Engineer: The target is a (S)-ureidoglycine aminohydrolase cupin domain-containing protein from Rhodospirillales, and the binder is an antibody Fv.

Target: MSAKLIRFGSNPPPVETGEPGNIVAGQPKTKLQNYYTDPTGQFFSGIWECSPGKWRVNYGEEEFCAILSGKAILTDSDGHAETFAAGDAFIIPKGFTGTWETVEAVRKWYAIFEPKS

Starting Fv: VH: EVQLVQSGAEVKKPGESLKISCKGSGYGLEFMYIGWVRQMPGKGLEWMGIIQVHKSDTRYSPSFQGQVTISADKSITTAYLQWSSLKASDTAMYYCARVISTENGDLFVLWGQGTLVTVSS VL: DIVMTQTPLSSPVTLGQPASISCRSSQSLLNSNGVNALSWLQQRPGQPPRLLIYEASTRFSGVPDRFSGSGAGTDFTLKISRVEAEDVGVYYCMQTLQDPLTFGGGTKVEIK

Predicted complex (target, then binder):
């Protein structure tokens, strides 16, 4: 069977609920629908939501983010902060260390590359 | 591909300790939940417990509470099932599974190939 | 604990014919969201279990459409519309409403 296009919203995967580790403020809760994982298990794409809160992050993967709604602040290890809101797109590169803060409940599209070494 | 790799088969004697492993790969999103399921020879499936790997927070079936230890090492995305003193009745196939926590219940969406544990004198 | 009872214990089926597996729970599996917390698993000989159906009737990704789930409350059915050789194995229902998570005793599907 040939590969088929995957439209977000069609035949949605189960909604995975959770909360981040290493929380420094609030009680953030997440919802995740991962629409696609490639056959090698290195590429992932879907929809993520998060309620307000702040936690420490250390990225072992490359991530593209497109904010559909809400507001987030990412702060790097040097203390430099940047705010992202609806309509913004950005990359979180592998090795990024700092904090993610959801200021207003976020809904985003993501695409992730996680290298296998 | 996304998969769970379990440690190899074990042959043990009653009273010995054992720790078996379940390593996840290919899924780099926020959280990993791993469930453990026992299948005694010729029998059905029994839920043992679920661990949130990133928090090392564990739920046990009452039948297994105090009988086994479920633990994890989040730095290598590995969950463990451990006995301090094996009994012959622990002879079984042990499966780990990737669990998705949903608002409508836990889903066991990806299973390891199993670890056969044989306990005999 | 929620007790899950499956019937039949064994279901010999002619290739290409339908199979039907029943699962009954000792209490309702309908949750506060109006969803039945019931999954179906397949275990082929010598293989680990595989998720087929969740929420009573939703097919998991990659599961052929010849598998369908139905039912509500305490009575659930898994149907295979046309049994193929690869469908041989043991099928389990599983409730995910409350801890401890519990399985039915299994139904063996085999070709006669």
């Amino acid at each position: 069977m040939s590969a088929k296009l995957i439209r977000f919203g069609s035949n949605p995967p189960p909604v995975e609920t959770g909360e981040p580790g290493n929380i420094v403020a609030g009680q953030p809760k997440t919802k995740l629908q991962n629409y696609y994982t490639d056959p090698t298990g290195q590429f992932f794409s879907g929809i993520w939501e998060c309620s307000p809160g702040k936690w420490r992050v250390n990225y072992g993967e490359e991530e593209f983010c497109a904010i559909l709604s809400g507001k987030a602040i990412l702060t790097d290890s040097d203390g430099h902060a940047e705010t992202f809101a609806a309509g913004d797109a950005f990359i979180i590169p592998k090795g990024f260390t700092g904090t993610w803060e959801t200021v207003e409940a976020v809904r985003k599209w993501y695409a992730i590359f996680e290298p296998k070494s | 591909e996304v998969q769970l790799v379990q440690s190899g088969a074990e042959v043990k004697k009653p009273g010995e300790s054992l720790k078996i492993s379940c390593k996840g790969s290919g899924y780099g999103l926020e959280f990993m939940y791993i469930g453990w399921v026992r299948q005694m020879p010729g029998k059905g499936l029994e839920w043992m417990g679920i661990i949130q790997v990133h928090k090392s927070d564990t739920r046990y079936s009452p039948s297994f509470q105090g009988q086994v230890t479920i633990s994890a090492d989040k730095s290598i995305t590995t969950a463990y099932l451990q006995w301090s003193s094996l009994k012959a009745s622990d002879t079984a196939m042990y499966y780990c599974a990737r669990v998705i926590s949903t608002e409508n219940g836990d889903l066991f969406v990806l299973w390891g190939q199993g670890t056969l544990v044989t306990v005999s004198s | 604990d929620i007790v899950m009872t499956q019937t039949p214990l064994s279901s010999p089926v002619t290739l290409g014919q339908p199979a039907s597996i029943s699962c009954r729970s000792s209490q309702s599996l309908l949750n506060s969201n109006g969803v039945n917390a019931l999954s179906w698993l397949q275990q082929r000989p010598g293989q680990p279990p595989r998720l087929l159906i969740y929420e009573a009737s939703t097919r998991f990704s990659g599961v052929p459409d010849r598998f369908s789930g139905s039912g509500a409350g305490t009575d659930f059915t898994l149907k295979i519309s046309r049994v193929e050789a690869e469908d041989v194995g043991v099928y389990y229902c599983m409730q995910t409403l409350q801890d401890p998570l519990t399985f039915g005793g299994g139904t063996k599907v085999e070709i006669k």

Where do they meet?

Analyst: Every structure and binding effect here is inferred by computation, and none is measured. HC and LC mark the binder's heavy and light chains, each numbered sequentially. The site centres on the target stretch from Pro14 to Gly21, which includes acidic Glu16 and Glu19, and extends to strands bearing Leu32, Phe44 and Trp48. The HC loops supply most of the starting contacts.

Engineer: What does HC Y27F do in CDR-H1?

Analyst: It is predicted to be tolerated, ranking about level with the start, which remains the parent, our best design so far. HC Tyr27 hydrogen-bonds to target Glu16 and rests against Phe44. Phenylalanine keeps only the ring contact, so the hydroxyl appears dispensable in this background.

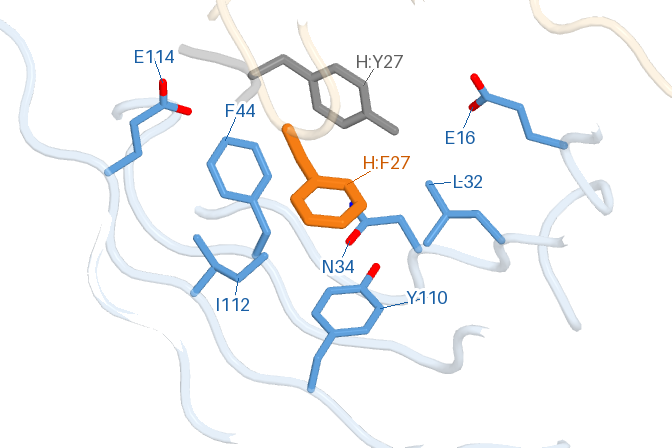
HC Y27F is shown with the old side chain gray, the new one orange and target residues, including Glu16 and Phe44, blue. These views use one predicted model apiece and draw its polar contacts as dashes; some don't hold up in repeat predictions, and the text doesn't count them.

Engineer: And HC R98I, at the base of CDR-H3?

Analyst: That candidate ranks far lower, so the parent stays. HC Arg98 forms a salt bridge with target Glu16, which isoleucine cannot do. Losing the charge pair is a plausible cause, but the new arrangement is too uncertain to interpret.

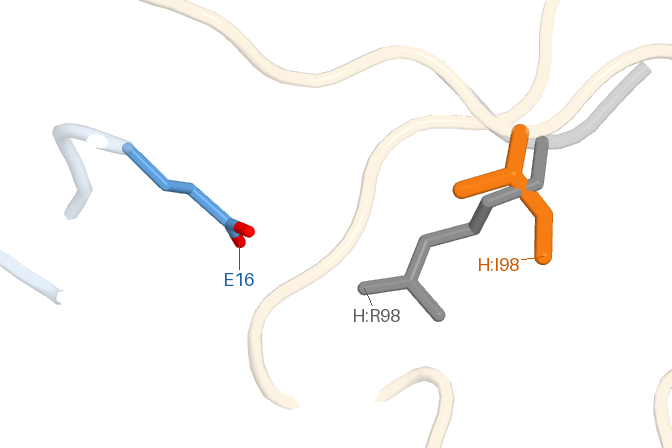
HC R98I is shown with target Glu16.

Engineer: How does HC K55T fare in CDR-H2?

Analyst: It ranks about the same and is not adopted. HC Lys55 lies against target Glu19 and pairs with its charge, whereas threonine makes no consistent contact. This salt bridge seems to contribute little, as is common when water competes for the charges.

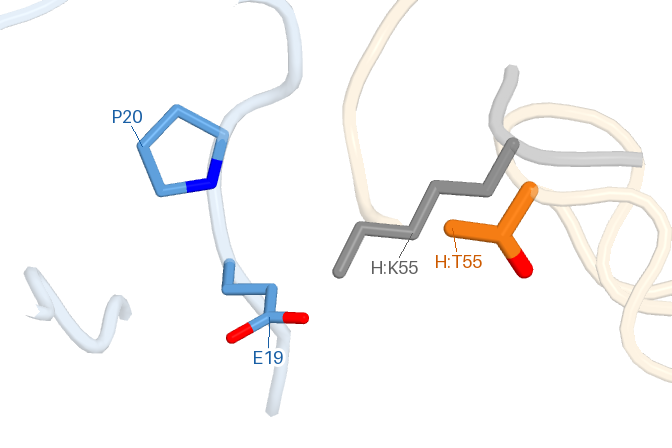
HC K55T appears beside target Glu19 and Pro20.

Engineer: What about HC G28L in CDR-H1?

Analyst: This is a predicted gain and becomes the parent. Glycine's backbone hydrogen bond to target Glu114 gives way to leucine contacts with target Leu32, Phe44 and Tyr110. Covering that hydrophobic patch probably explains the benefit. Nearby, HC Glu30 gains contact with target Glu19, and HC Phe31 with target Thr17.

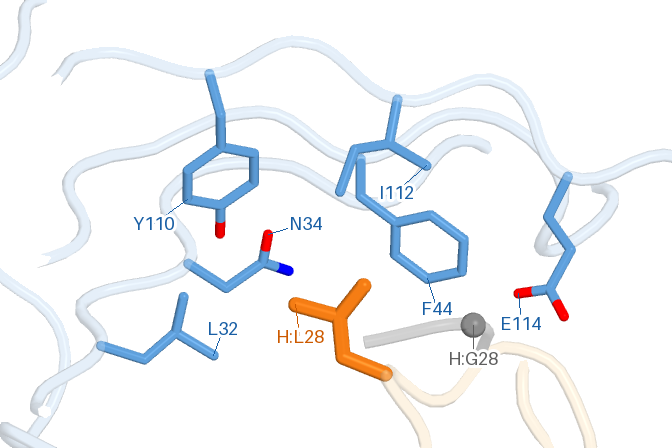
HC G28L is drawn with target residues including Leu32, Phe44, Tyr110 and Glu114.

Engineer: What happens with HC E103Y in CDR-H3?

Analyst: It underperforms in silico and is set aside. In this parent, HC Glu103 forms a salt bridge with target Lys31. Tyrosine lies against target Thr17 and Lys31, but a neutral ring apparently cannot make up for the lost attraction.

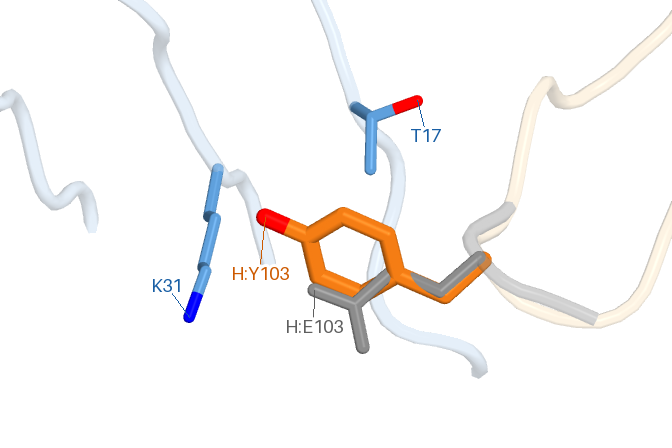
HC E103Y is shown near target Thr17 and Lys31.

Engineer: And HC I100A, in the same loop?

Analyst: It is expected to enhance affinity and is carried forward. Both isoleucine and alanine touch target Glu16, so the contacts alone do not explain the result. Perhaps the smaller side chain lets its neighbours settle more easily around that glutamate.

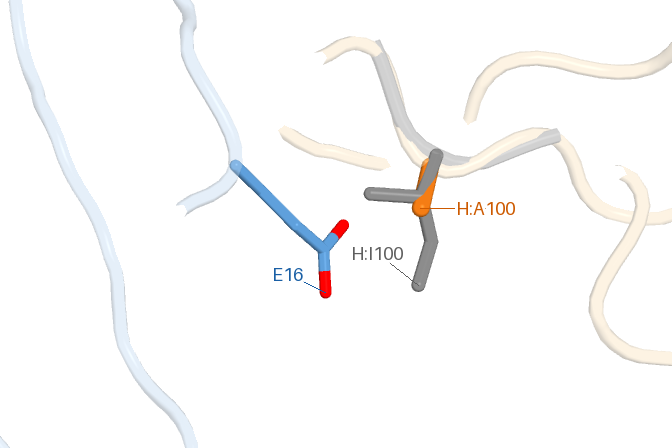
HC I100A appears with target Glu16.

Engineer: How does HC Y27M/E30K, both in CDR-H1, compare?

Analyst: The pair ranks lower and is dropped. HC Tyr27 now contacts target Leu32 and Asn34 as well as bonding to Glu16, whereas methionine only grazes target Phe44 and Glu114. HC Glu30 hydrogen-bonds to target Thr30 and the Glu19 backbone, while lysine pairs with target Glu61 and Glu63 instead. HC Leu28 gains hydrophobic contacts, but HC Phe31 loses target Glu16, Thr17 and Gly18. The loop may be drawn off that strand, though neither substitution can be blamed alone.

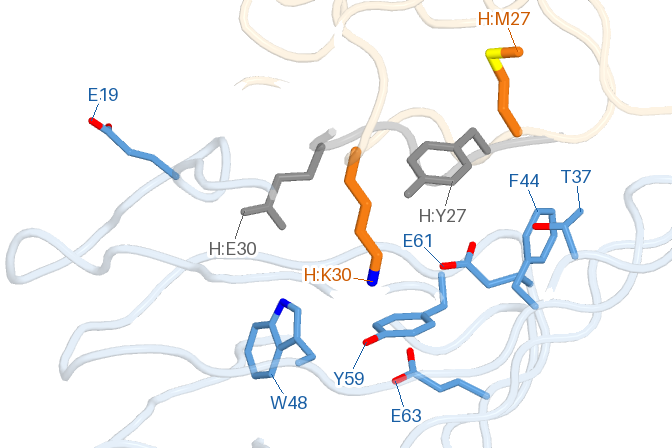
HC Y27M/E30K is drawn with target residues including Glu19, Phe44, Glu61 and Glu63.

Engineer: What of HC F31Y/A100I, spanning CDR-H1 and CDR-H3?

Analyst: It brings a large predicted loss, and the parent stands. HC Phe31 covers target Glu16, Thr17, Gly18 and Leu32. Tyrosine keeps Leu32 but trades the others for hydrogen bonds to target Thr30 and Trp48. HC Ile100 still touches target Glu16, while HC Tyr27 loses its packing. Restoring isoleucine undoes an earlier gain, so the tyrosine's share of the damage is unclear.

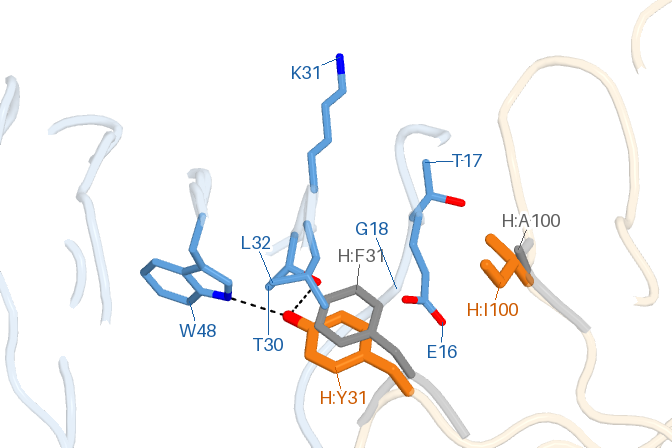
HC F31Y/A100I is shown with target residues including Glu16, Thr30, Leu32 and Trp48.

Engineer: And HC Y27H/K55M, in CDR-H1 and CDR-H2?

Analyst: This candidate is predicted to be damaging and is not kept. Histidine sits against target Phe44 and Glu114, giving up tyrosine's contacts with Glu16, Leu32 and Asn34. Methionine merely brushes target Glu19, with no salt bridge. The binding pose also moves, separating HC Leu28 from target Leu32 and HC Glu30 from target Glu19. Since HC Lys55 is replaceable in the starting design, histidine is the likelier cause, but it is not tested alone.

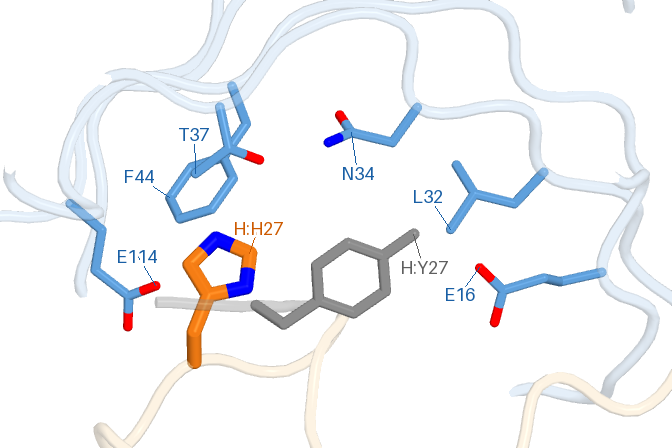
HC Y27H appears with target residues including Glu16, Leu32, Phe44 and Glu114.

Engineer: How about HC F31M/T102Y, in CDR-H1 and CDR-H3?

Analyst: It ranks far lower, leaving the parent in place. Methionine touches target Thr17, Thr30 and Leu32 but lacks the ring's contacts with Glu16 and Gly18. HC Tyr102 rests on target Pro14, which threonine only skims. HC Val2 and Gly26 gain contacts, yet HC Tyr27 loses target Glu16 and Leu32. A disturbed CDR-H1 may be responsible, although the two substitutions cannot be separated.

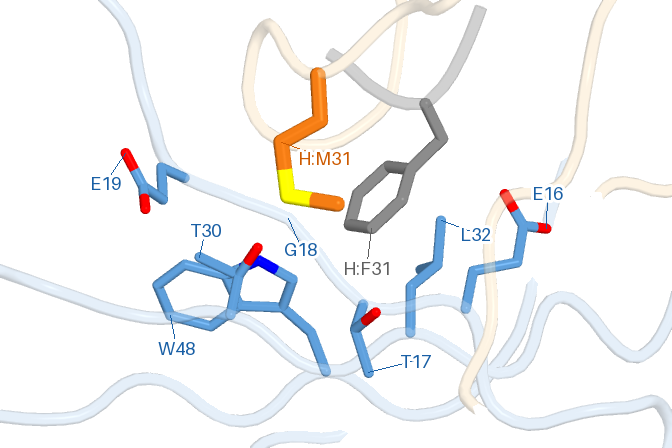
HC F31M is drawn with target residues including Glu16, Thr17, Thr30 and Leu32.

Engineer: What does HC S101K/LC F60Y do, in CDR-H3 and CDR-L2?

Analyst: It outperforms the parent in silico, and both substitutions are carried forward. HC Lys101 keeps serine's backbone hydrogen bonds with target Thr17. LC Tyr60 reaches target Pro14, whereas phenylalanine has no stable contact, and aromatic rings often sit well against proline. HC Gly26 also gains a backbone hydrogen bond to target Thr37, and HC Leu28 gains contact with target Phe44 and Tyr110. The broader interface may explain the gain, with credit going to the pair.

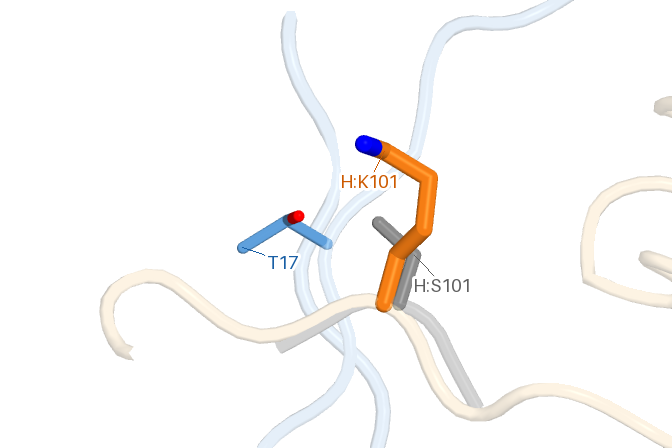
HC S101K is shown beside target Thr17.

Engineer: And HC R98Y/K101N, both in CDR-H3?

Analyst: That combination is expected to reduce affinity and is discarded. Tyrosine gives up the salt bridge to target Glu16 and finds no lasting partner. Asparagine preserves the backbone bonds to target Thr17 and adds another hydrogen bond there. HC Phe31 picks up target Lys31, while HC Leu28 loses target Tyr110. As with HC R98I, the missing arginine is the likely problem.

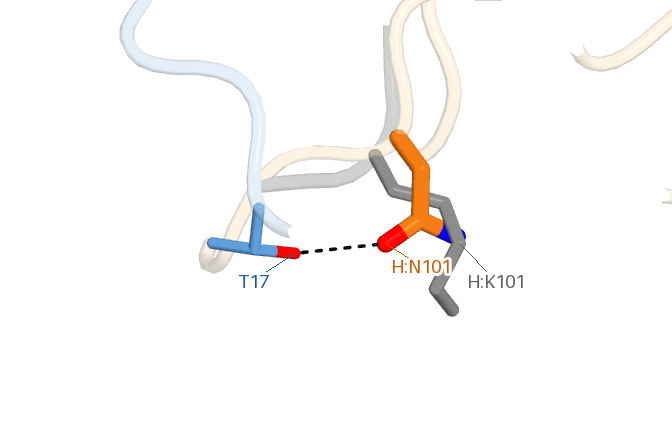
HC K101N appears with target Thr17.

Engineer: What about HC Q52N in CDR-H2?

Analyst: The ranking is essentially unchanged, and the parent stays. HC Gln52 has only a glancing contact with target Glu19, and the shorter asparagine has none that persists. There seems to be little to lose here.

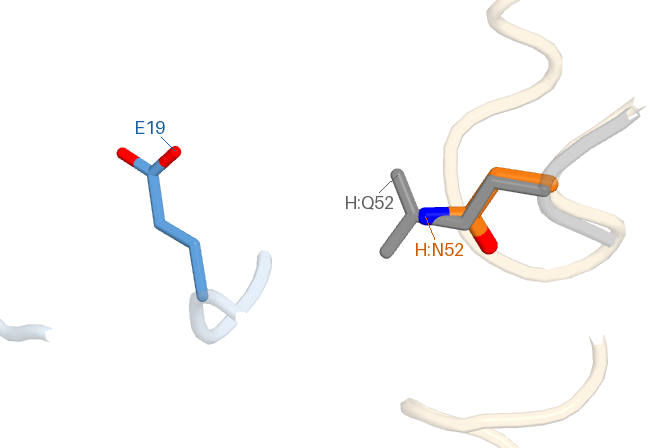
HC Q52N is drawn near target Glu19.

Engineer: How does HC Y27R/F31L fare in CDR-H1?

Analyst: It is a predicted loss and is not retained. Arginine exchanges tyrosine's contacts with target Glu16, Leu32 and Asn34 for Phe44 and a backbone hydrogen bond with Glu114. Leucine keeps only target Gly18 and Leu32 from phenylalanine's footprint. HC Lys74 gains a hydrogen bond to target Asn22, but HC Gly26 loses target Thr37 and HC Glu30 loses target Glu19, suggesting a poorer fit across the loop.

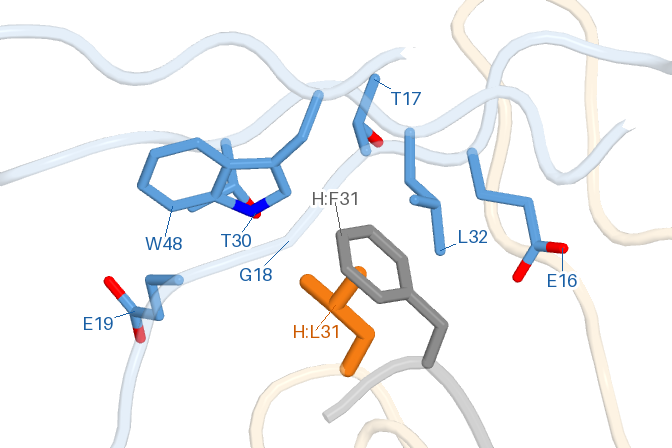
HC F31L, from the paired substitution, is shown with target residues including Gly18, Glu19 and Leu32.

Engineer: And HC F31L by itself?

Analyst: It also ranks lower than the parent, which stays. Phenylalanine spans target Glu16, Thr17, Gly18, Thr30 and Leu32, while leucine reaches only Leu32. HC Lys55 gains packing against target Glu19, but hydrogen bonds from HC Glu1, Gly26 and Tyr27 to the target disappear. Hydrophobicity alone seems insufficient, and the broad, flat ring probably helps position its neighbours.

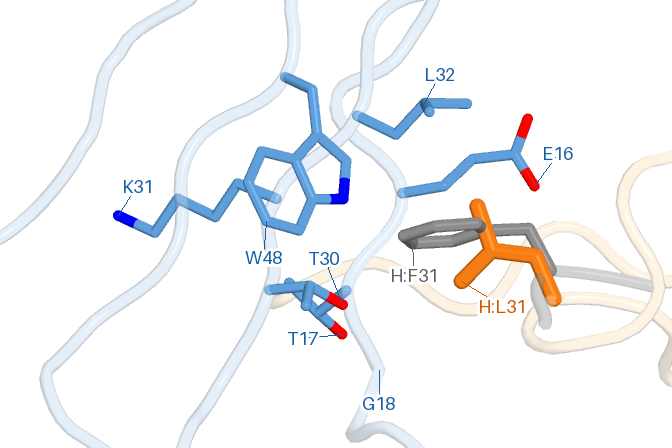
HC F31L appears with target residues including Glu16, Thr17, Gly18, Thr30 and Leu32.

Engineer: Which candidate ranks highest overall?

Analyst: The one carrying HC G28L/I100A/S101K and LC F60Y. It ranks far higher than the start, and its interface is predicted with confidence.

Its sequence: VH: EVQLVQSGAEVKKPGESLKISCKGSGYLLEFMYIGWVRQMPGKGLEWMGIIQVHKSDTRYSPSFQGQVTISADKSITTAYLQWSSLKASDTAMYYCARVAKTENGDLFVLWGQGTLVTVSS VL: DIVMTQTPLSSPVTLGQPASISCRSSQSLLNSNGVNALSWLQQRPGQPPRLLIYEASTRYSGVPDRFSGSGAGTDFTLKISRVEAEDVGVYYCMQTLQDPLTFGGGTKVEIK

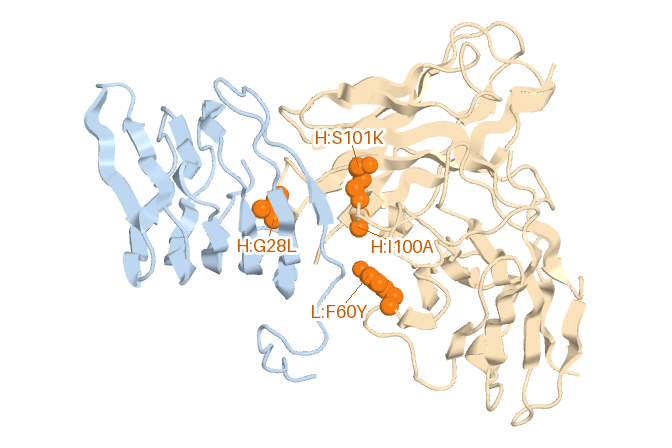
The whole complex shows the target in pale blue and the binder in pale orange, with side chains that differ from the start as orange spheres.

Engineer: So what does this target want from a binder?

Analyst: The predictions favor a CDR-H1 that covers both the hydrophobic patch and the strand around target Glu16. That means leucine at HC 28 against target Leu32, Phe44, Tyr110 and Ile112, and phenylalanine at HC 31. HC Tyr27 and Glu30 look worth keeping, though that evidence comes from paired substitutions, and phenylalanine is tolerated at HC 27 in the starting design.

In CDR-H3, they favor complementary charges, HC Arg98 for target Glu16 and HC Glu103 for target Lys31, with a small side chain at HC 100. HC Lys101, whose backbone bonds to target Thr17, is favored together with LC Tyr60 against target Pro14. HC 52 and 55 appear more permissive.

They argue against removing either CDR-H3 charge pair, restoring bulk at HC 100 or replacing HC Phe31. New polar contacts elsewhere do not appear to compensate when CDR-H1 loses its hold on the target stretch from Glu16 to Glu19.